Client: Which surface of the target, the methyltransferase FkbM domain-containing protein from Thalassospira, does the binder cover?

Consultant: A largely hydrophobic patch formed by helices and neighboring loops, with charged residues around its rim. The binder, a 63-residue minibinder, lays two helices across it. Every structure and binding outcome here comes from computation, not from measurement.

Client: These are the sequences.

Target: MTLKDLPDHHDMAHLKGALKFVKNWRTAIDGGAHRGIFTTVLCDRFDTVHAFEPTDLCQKIDPRAIVCQSALGALQGCCSMQSGAENTGQTHVTLGEGTEIARLDQFDIADVDFIKLDVEGYEWFALLGAMRTILRDRPVVMIEENGLCQRYGVAPFAANRLMEEWGARCVARYNKDYVFAWA

Starting binder: MRRITIRLSEDDGLSFLPPSLLEAVKFLLEFAEEVDDEEEREEKLEAVKDIIEEWRRWRRERR

Computed backbone of the complex, before any changes:
């Protein structure tokens, strides 16, 4: 396996492009941090970094980050979202799936200037759980939209429409990564 | 379930919410109300209420 076989090589350029819109460097949120490759870049730039990764991969994340072994979502608890009823495709939340879900807003994190969301289609739910933080601090928000949200009964671009409705504007696009900022 | 969804969207006074947030609130309300455990259902309904109240706070603070 070579570096060119890793998706992170191209995604790092996307993160660096998004960071050009950041005006203050206080707190960053890495939602869906995975192994923490992007978390380390954020830790080099921001005073404080919070990283959210529900799997044991969170153990590999840069120790400068404040790490939470949870997925970001809209409704706290231990559940997963699934597409659902046999005749409608409605999403069902099932308890006991082993994934801990937290709302970003429950942590009362202050002074947030950047949020990266790459949560495998869960971005809409993550935004809903971060609504107070986002509306209060108006961070730059980087969202991946790759259609995986449809597994949960969420239309493509629903997360992007929430950001626009809240008053943010898409200022850049890097393939499937969309960058939102405020006037 | 269909009846519950229609009643909430027509009678609950949520029309002040903008369209995308209204869609999200309706989606989450349907999920929360189908949770069998009463305590868990109430916790999830409270989370939806927090989302609604944050929009009210946001609108109130704009100038």
């Amino acid at each position: 396996m070579t570096l060119k076989d890793l998706p992170d090589h191209h995604d790092m350029a996307h993160l660096k492009g998004a960071l050009k819109f950041v005006k203050n460097w206080r707190t960053a949120i890495d939602g869906g941090a995975h192994r923490g490759i992007f978390t380390t870049v954020l830790c080099d730039r921001f005073d404080t970094v919070h990283a959210f990764e529900p799997t044991d991969l969170c153990q590999k994340i840069d120790p400068r980050a404040i790490v939470c072994q949870s997925a970001l979502g809209a409704l706290q608890g231990c559940c997963s979202m699934q597409s659902g009823a046999e005749n409608t495709g409605q999403t069902h939340v099932t308890l006991g799936e082993g994934t801990e879900i937290a709302r970003l807003d429950q942590f009362d994190i202050a002074d947030v200037d950047f949020i990266k969301l790459d949560v495998e289609g869960y971005e809409w739910f993550a935004l809903l759980g971060a609504m107070r933080t986002i509306l209060r601090d108006r961070p730059v928000v980087m969202i991946e939209e790759n259609g995986l949200c449809q597994r949960y009964g969420v239309a493509p671009f629903a997360a992007n429409r929430l950001m626009e409705e809240w008053g943010a504007r898409c200022v850049a696009r890097y393939n499937k990564d969309y960058v939102f900022a405020w006037a | 379930m269909r009846r519950i969804t229609i009643r909430l969207s027509e009678d609950d006074g949520l029309s002040f919410l903008p369209p995308s947030l209204l869609e999200a609130v309706k989606f989450l309300l349907e999920f929360a109300e189908e949770v069998d455990d009463e305590e868990e259902r109430e916790e999830k309904l409270e989370a939806v209420k927090d989302i609604i109240e944050e929009w009210r706070r946001w609108r109130r603070e704009r100038r």

Each round edits the parent sequence, the best design so far, and is compared with it. What does Glu54Gln do in the first round?

Consultant: Glu54, on the binder's second helix, lies against the target's Met131 and Arg132. Predicted affinity falls. Gln54 keeps both contacts, while binder Asp50 now sits near the like-charged target Asp105. Removing a negative charge beside Arg132 probably costs some attraction, and the edit is dropped.

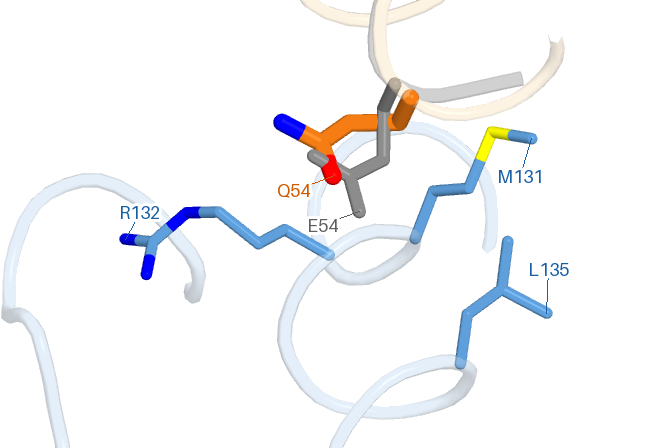
Glu54Gln near target Met131, Arg132 and Leu135, with the old side chain gray, the new one orange and target residues blue. These views use one predicted model apiece and draw its polar contacts as dashes; the text follows the consensus of the predictions, so the two can differ.

Client: What about Arg57Lys?

Consultant: Arg57, farther along that helix, has no lasting contact with the target. Predicted affinity is about the same. Lysine makes none either and preserves the charge, so the parent sequence stays.

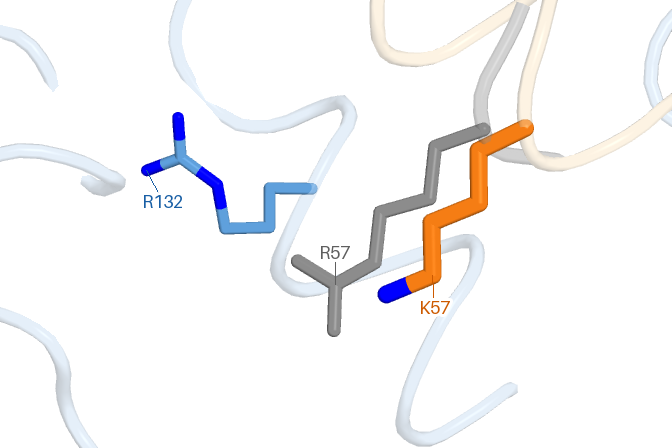
Arg57Lys with target Arg132.

Client: And Phe27Asn?

Consultant: Phe27, on the first helix, rests on the target's Thr91, Trp124 and Phe125. Predicted affinity falls sharply, and the edit is rejected. The variant cannot be placed on the target with confidence, so its contacts are unknown. Short, polar asparagine probably cannot cover that aromatic surface.

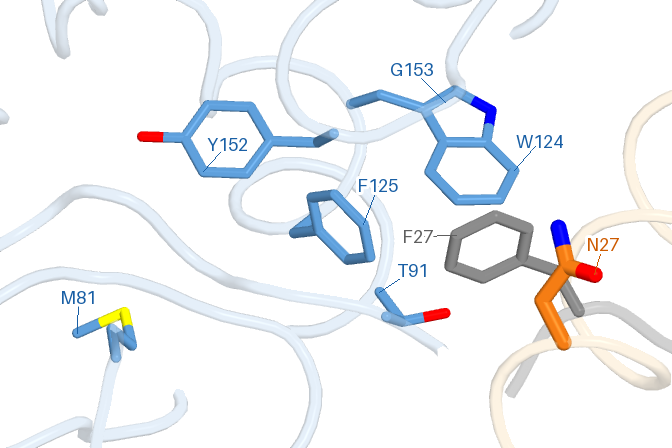
Phe27Asn with target Thr91, Trp124 and Phe125.

Client: How does Phe31Asp/Glu40Trp fare?

Consultant: Phe31, on the first helix, touches target Met81, while Glu40, on the second, stays clear of the target. The pair is predicted to bind more weakly and is discarded. Neither new residue holds a contact. Replacing a hydrophobic contact with a charge at 31 is a plausible cause, but the two edits are not separated.

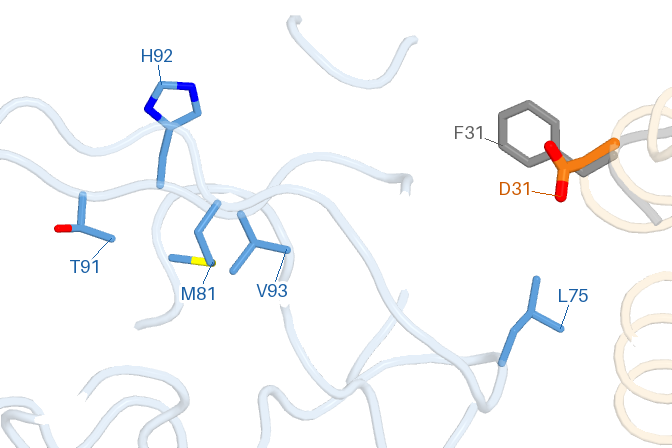
Phe31Asp with target Leu75, Met81 and Val93.

Client: What happens with Glu54Asp?

Consultant: The parent sequence still has Glu54 against target Met131 and Arg132. Predicted affinity rises, and Asp54 is carried forward. It leaves Met131 but forms a salt bridge with Arg132, despite lying near the target's negative Asp105. Binder Ile51 gains Met131 and Trp55 gains Leu135, while Trp58 loses Arg138. Taken with the glutamine result, this suggests that a negative charge helps here and the shorter side chain positions it better.

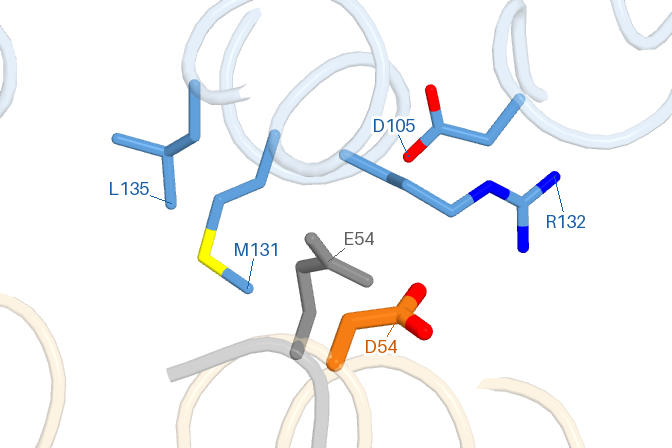
Glu54Asp with target Asp105, Met131 and Arg132.

Client: Next, Ser20Leu/Trp58Tyr?

Consultant: Ser20, early in the first helix, hydrogen-bonds to target Glu165 through both backbone and side chain. Trp58, on the second, leans on target Leu135. This variant is predicted to bind more tightly and becomes the parent sequence. Leu20 retains the backbone bond and nestles against Arg161 and Glu165, while Tyr58 stays on Leu135. Leucine may gain by covering the nonpolar stems of those charged side chains, though either edit could be responsible.

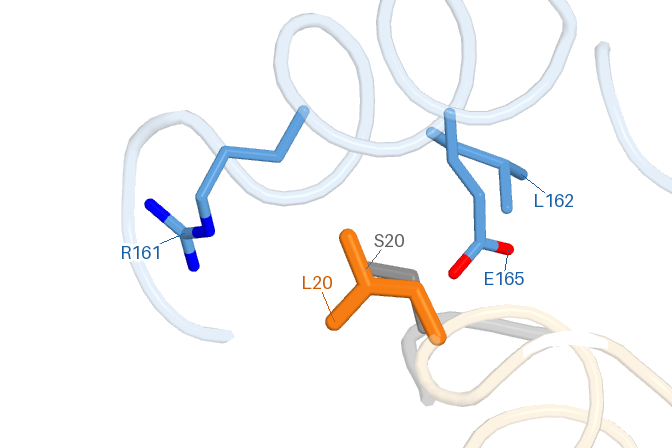
Ser20Leu with target Arg161, Leu162 and Glu165.

Client: What does Phe27Arg do?

Consultant: Phe27 now sits against the target's Val93, Trp124 and Phe125. Predicted affinity holds roughly level, so the edit is not kept. Arg27 still lies on Trp124 and hydrogen-bonds to the backbone of target Gly153. Binder Leu28 picks up Leu128, and Phe31 trades Leu75 for Phe125. Unlike asparagine, arginine seems long enough to cover Trp124, and its new bond may offset the loss of the ring.

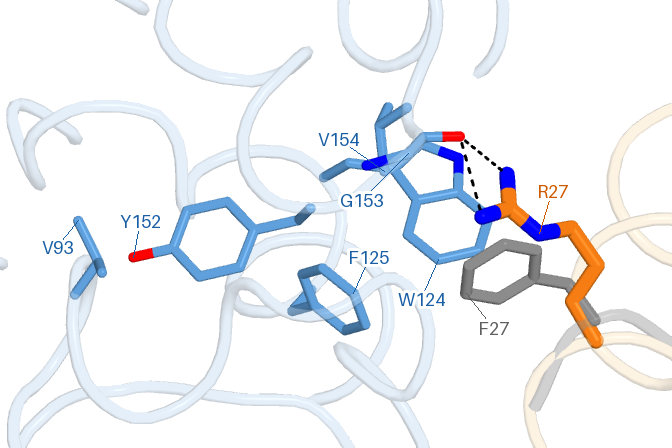
Phe27Arg with target Trp124, Phe125 and Gly153.

Client: And Phe27Arg/Phe31Ile/Trp55Phe?

Consultant: Phe27 starts as just described, Phe31 touches target Leu75 and Met81, and Trp55, on the second helix, spans Met131, Leu135 and Trp166. Predicted affinity rises, and all three edits enter the parent sequence.

Arg27 lies on Trp124 and bonds to the backbones of target Tyr152 and Gly153. Ile31 meets Leu75 and Phe125, and Phe55 keeps Met131 and Leu135. Target Leu128 now touches binder Leu28 instead of Ile51. Since Arg27 alone makes little difference, the smaller hydrophobic residues may let the helices settle better, alone or together with it. No single edit can take the credit.

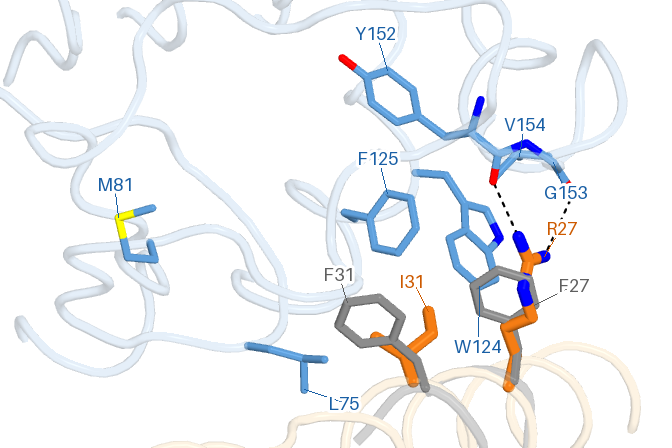
Phe27Arg/Phe31Ile with target Leu75, Trp124, Phe125, Tyr152 and Gly153.

Client: What about Ser9Leu/Glu33Met/Ala47Thr?

Consultant: Ser9, in the opening loop, and Glu33, on the first helix, do not engage the target. Ala47, on the second helix, touches target Leu75 and Arg103. There is no clear change in predicted affinity, and the edits are set aside. Leu9 and Met33 remain uninvolved, and Thr47 keeps alanine's partners. Binder Glu43 loses Gln76 and Asp50 loses its salt bridge to Arg103, with no evident net cost.

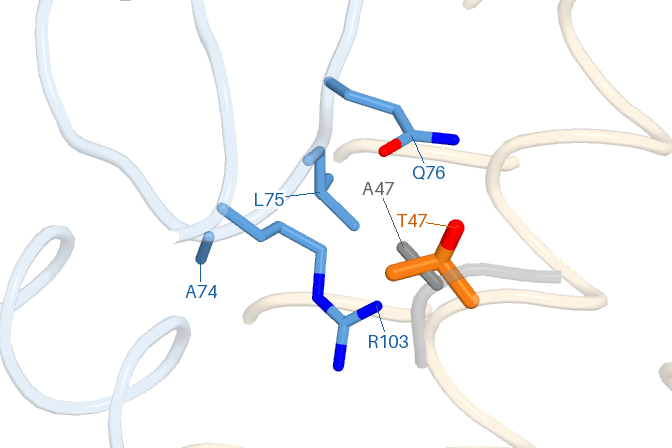
Ala47Thr with target Leu75, Gln76 and Arg103.

Client: How about Glu43Arg/Ala47Thr/Arg62Gln?

Consultant: All are on the second helix, with Glu43 against target Gln76, Ala47 against Leu75 and Arg103, and Arg62 free of the target. The variant is predicted to bind about as tightly as the parent sequence, which stands. Arg43 and Gln62 find no stable partner. Thr47 adds a hydrogen bond to Gln76, while the Asp50 salt bridge again disappears, so gains and losses may cancel.

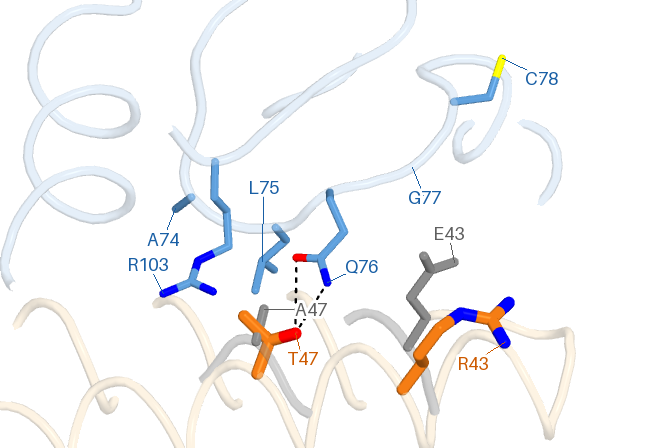
Glu43Arg/Ala47Thr with target Leu75, Gln76 and Arg103.

Client: And Ala47Thr by itself?

Consultant: From the same alanine on target Leu75 and Arg103, predicted affinity is essentially unchanged, and Ala47 stays. Threonine holds both contacts and bonds to Gln76, but binder Glu43 loses Gln76 and Asp50 loses Arg103. This one edit is therefore enough to disturb those neighbors, perhaps through its branched bulk.

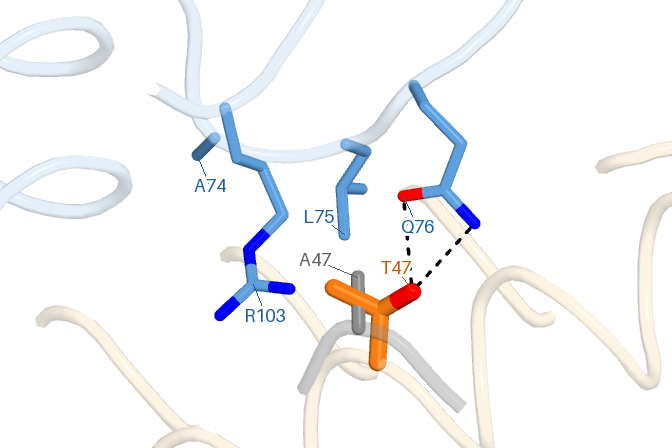
Ala47Thr with target Ala74, Leu75, Gln76 and Arg103.

Client: What does Thr5Ile do?

Consultant: Thr5 is in the opening loop, off the interface. Predicted affinity stays about where it is, and the edit is not adopted. Ile5 also misses the target, so its extra hydrophobic surface seems to have nothing there to cover.

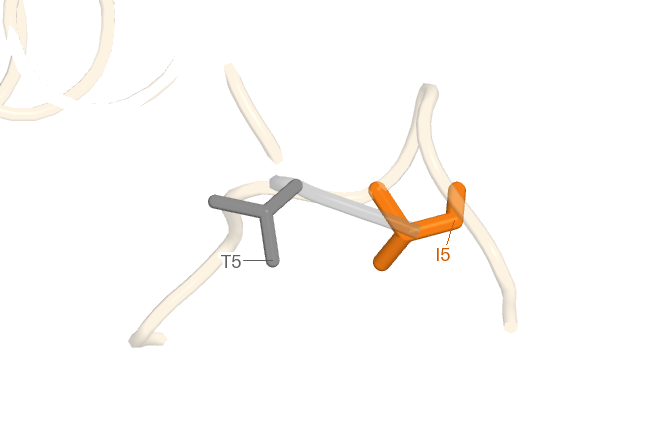
Thr5Ile, with the old binder laid onto the new pose and no target residue close enough to draw.

Client: And Leu29Ile/Ala47Thr?

Consultant: Leu29, on the first helix, makes no regular target contact, and Ala47 touches target Leu75 and Arg103. The pair leaves predicted affinity much the same and is passed over. Ile29 gains no partner, and Thr47 repeats the exchange it makes alone, so the isoleucine appears to add nothing.

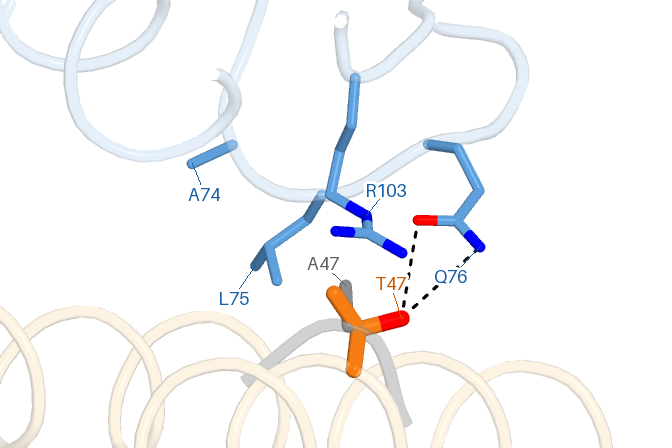
Ala47Thr with target Leu75, Gln76 and Arg103.

Client: What about Gly13Ala?

Consultant: Gly13 lies in the opening loop, away from the target. Predicted affinity hardly moves, so glycine remains. Ala13 makes no contact either, and any stiffening of the loop seems to matter little.

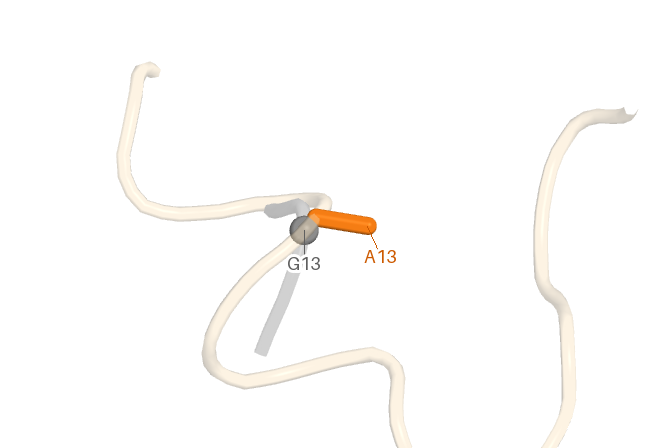
Gly13Ala, with no target residue near enough to draw.

Client: How does Phe55Tyr fare?

Consultant: Phe55 rests on the target's Met131 and Leu135. Tyrosine leaves predicted affinity about level and is not taken up. It touches the same residues, suggesting that the ring does the work and the hydroxyl is merely tolerated.

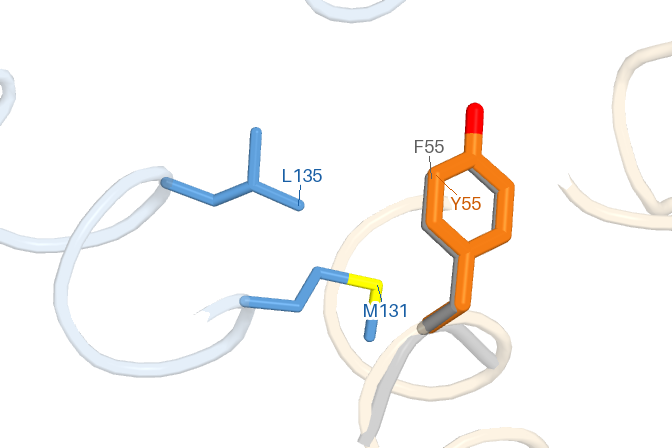
Phe55Tyr with target Met131 and Leu135.

Client: What happens with Ala24Ile/Leu28Trp/Arg62Lys?

Consultant: On the first helix, Ala24 fits against target Trp124 and Leu128, and Leu28 sits among Ala74, Leu75, Phe125 and Leu128. Arg62 is outside the interface. This variant is predicted to bind far more weakly and is rejected. No reliable bound arrangement emerges. Enlarging two closely packed residues probably crowds the center of the interface, though the blame cannot be assigned to one edit.

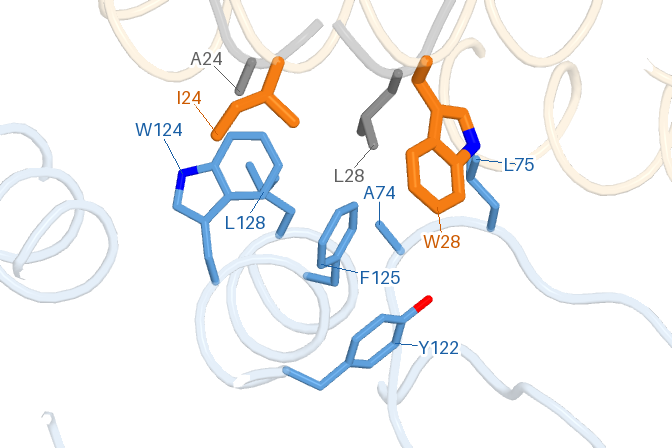
Ala24Ile/Leu28Trp laid onto the earlier design's pose, with target Leu75, Trp124, Phe125 and Leu128.

Client: And Glu33Met/Glu43Arg?

Consultant: Glu33 has no target partner, and Glu43 touches target Gln76. Predicted affinity is little changed, so the parent sequence stays. Met33 remains out of contact, and Arg43 only grazes Gln76 and Gly77. This edge of the site seems fairly indifferent to the charge at 43.

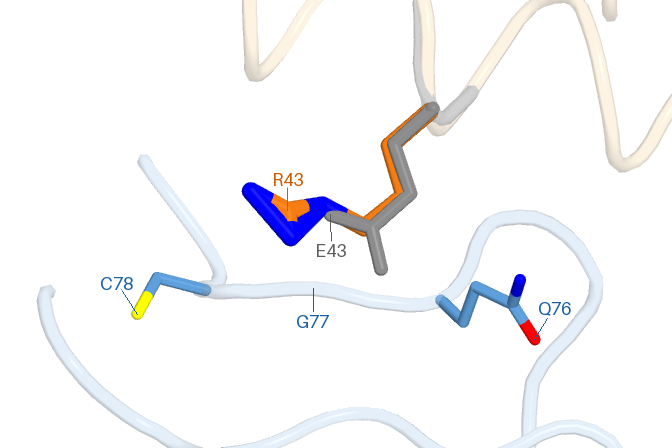
Glu43Arg with target Gln76, Gly77 and Cys78.

Client: Which design comes out best overall?

Consultant: The one from round eight, carrying Ser20Leu/Phe27Arg/Phe31Ile/Glu54Asp/Trp55Phe/Trp58Tyr. It is predicted to bind far more tightly than the start, and its modelled interface is confident.

Final binder: MRRITIRLSEDDGLSFLPPLLLEAVKRLLEIAEEVDDEEEREEKLEAVKDIIEDFRRYRRERR

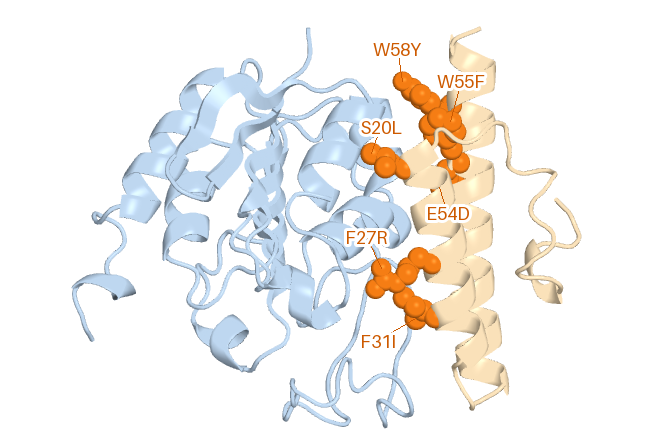
The whole final complex, with the target pale blue, the binder pale orange and side chains that differ from the start as orange spheres.

Client: So what does this target want from a binder?

Consultant: The predictions favor a snug hydrophobic center. On the binder's first helix, small Ala24 and medium-sized Leu28 and Ile31 cover the target's Leu75, Trp124, Phe125 and Leu128. Position 27 suits a side chain large enough to lie on Trp124, either phenylalanine or an arginine that also reaches the backbone of Tyr152 and Gly153. Leu20 and Leu21 hold target Glu165 through backbone hydrogen bonds, with Leu20 also covering Arg161.

On the second helix, they favor a short acid at 54 to pair with target Arg132, and hydrophobic Ile51 with aromatic rings at 55 and 58 over Met131 and Leu135. Position 47 accepts alanine or threonine, and the edits tried in the opening loop offer no predicted gain.

They argue against a short polar residue at 27 and against neutral glutamine at 54. Less certainly, since these come from combined edits, avoid an acid at 31 and extra bulk at 24 and 28.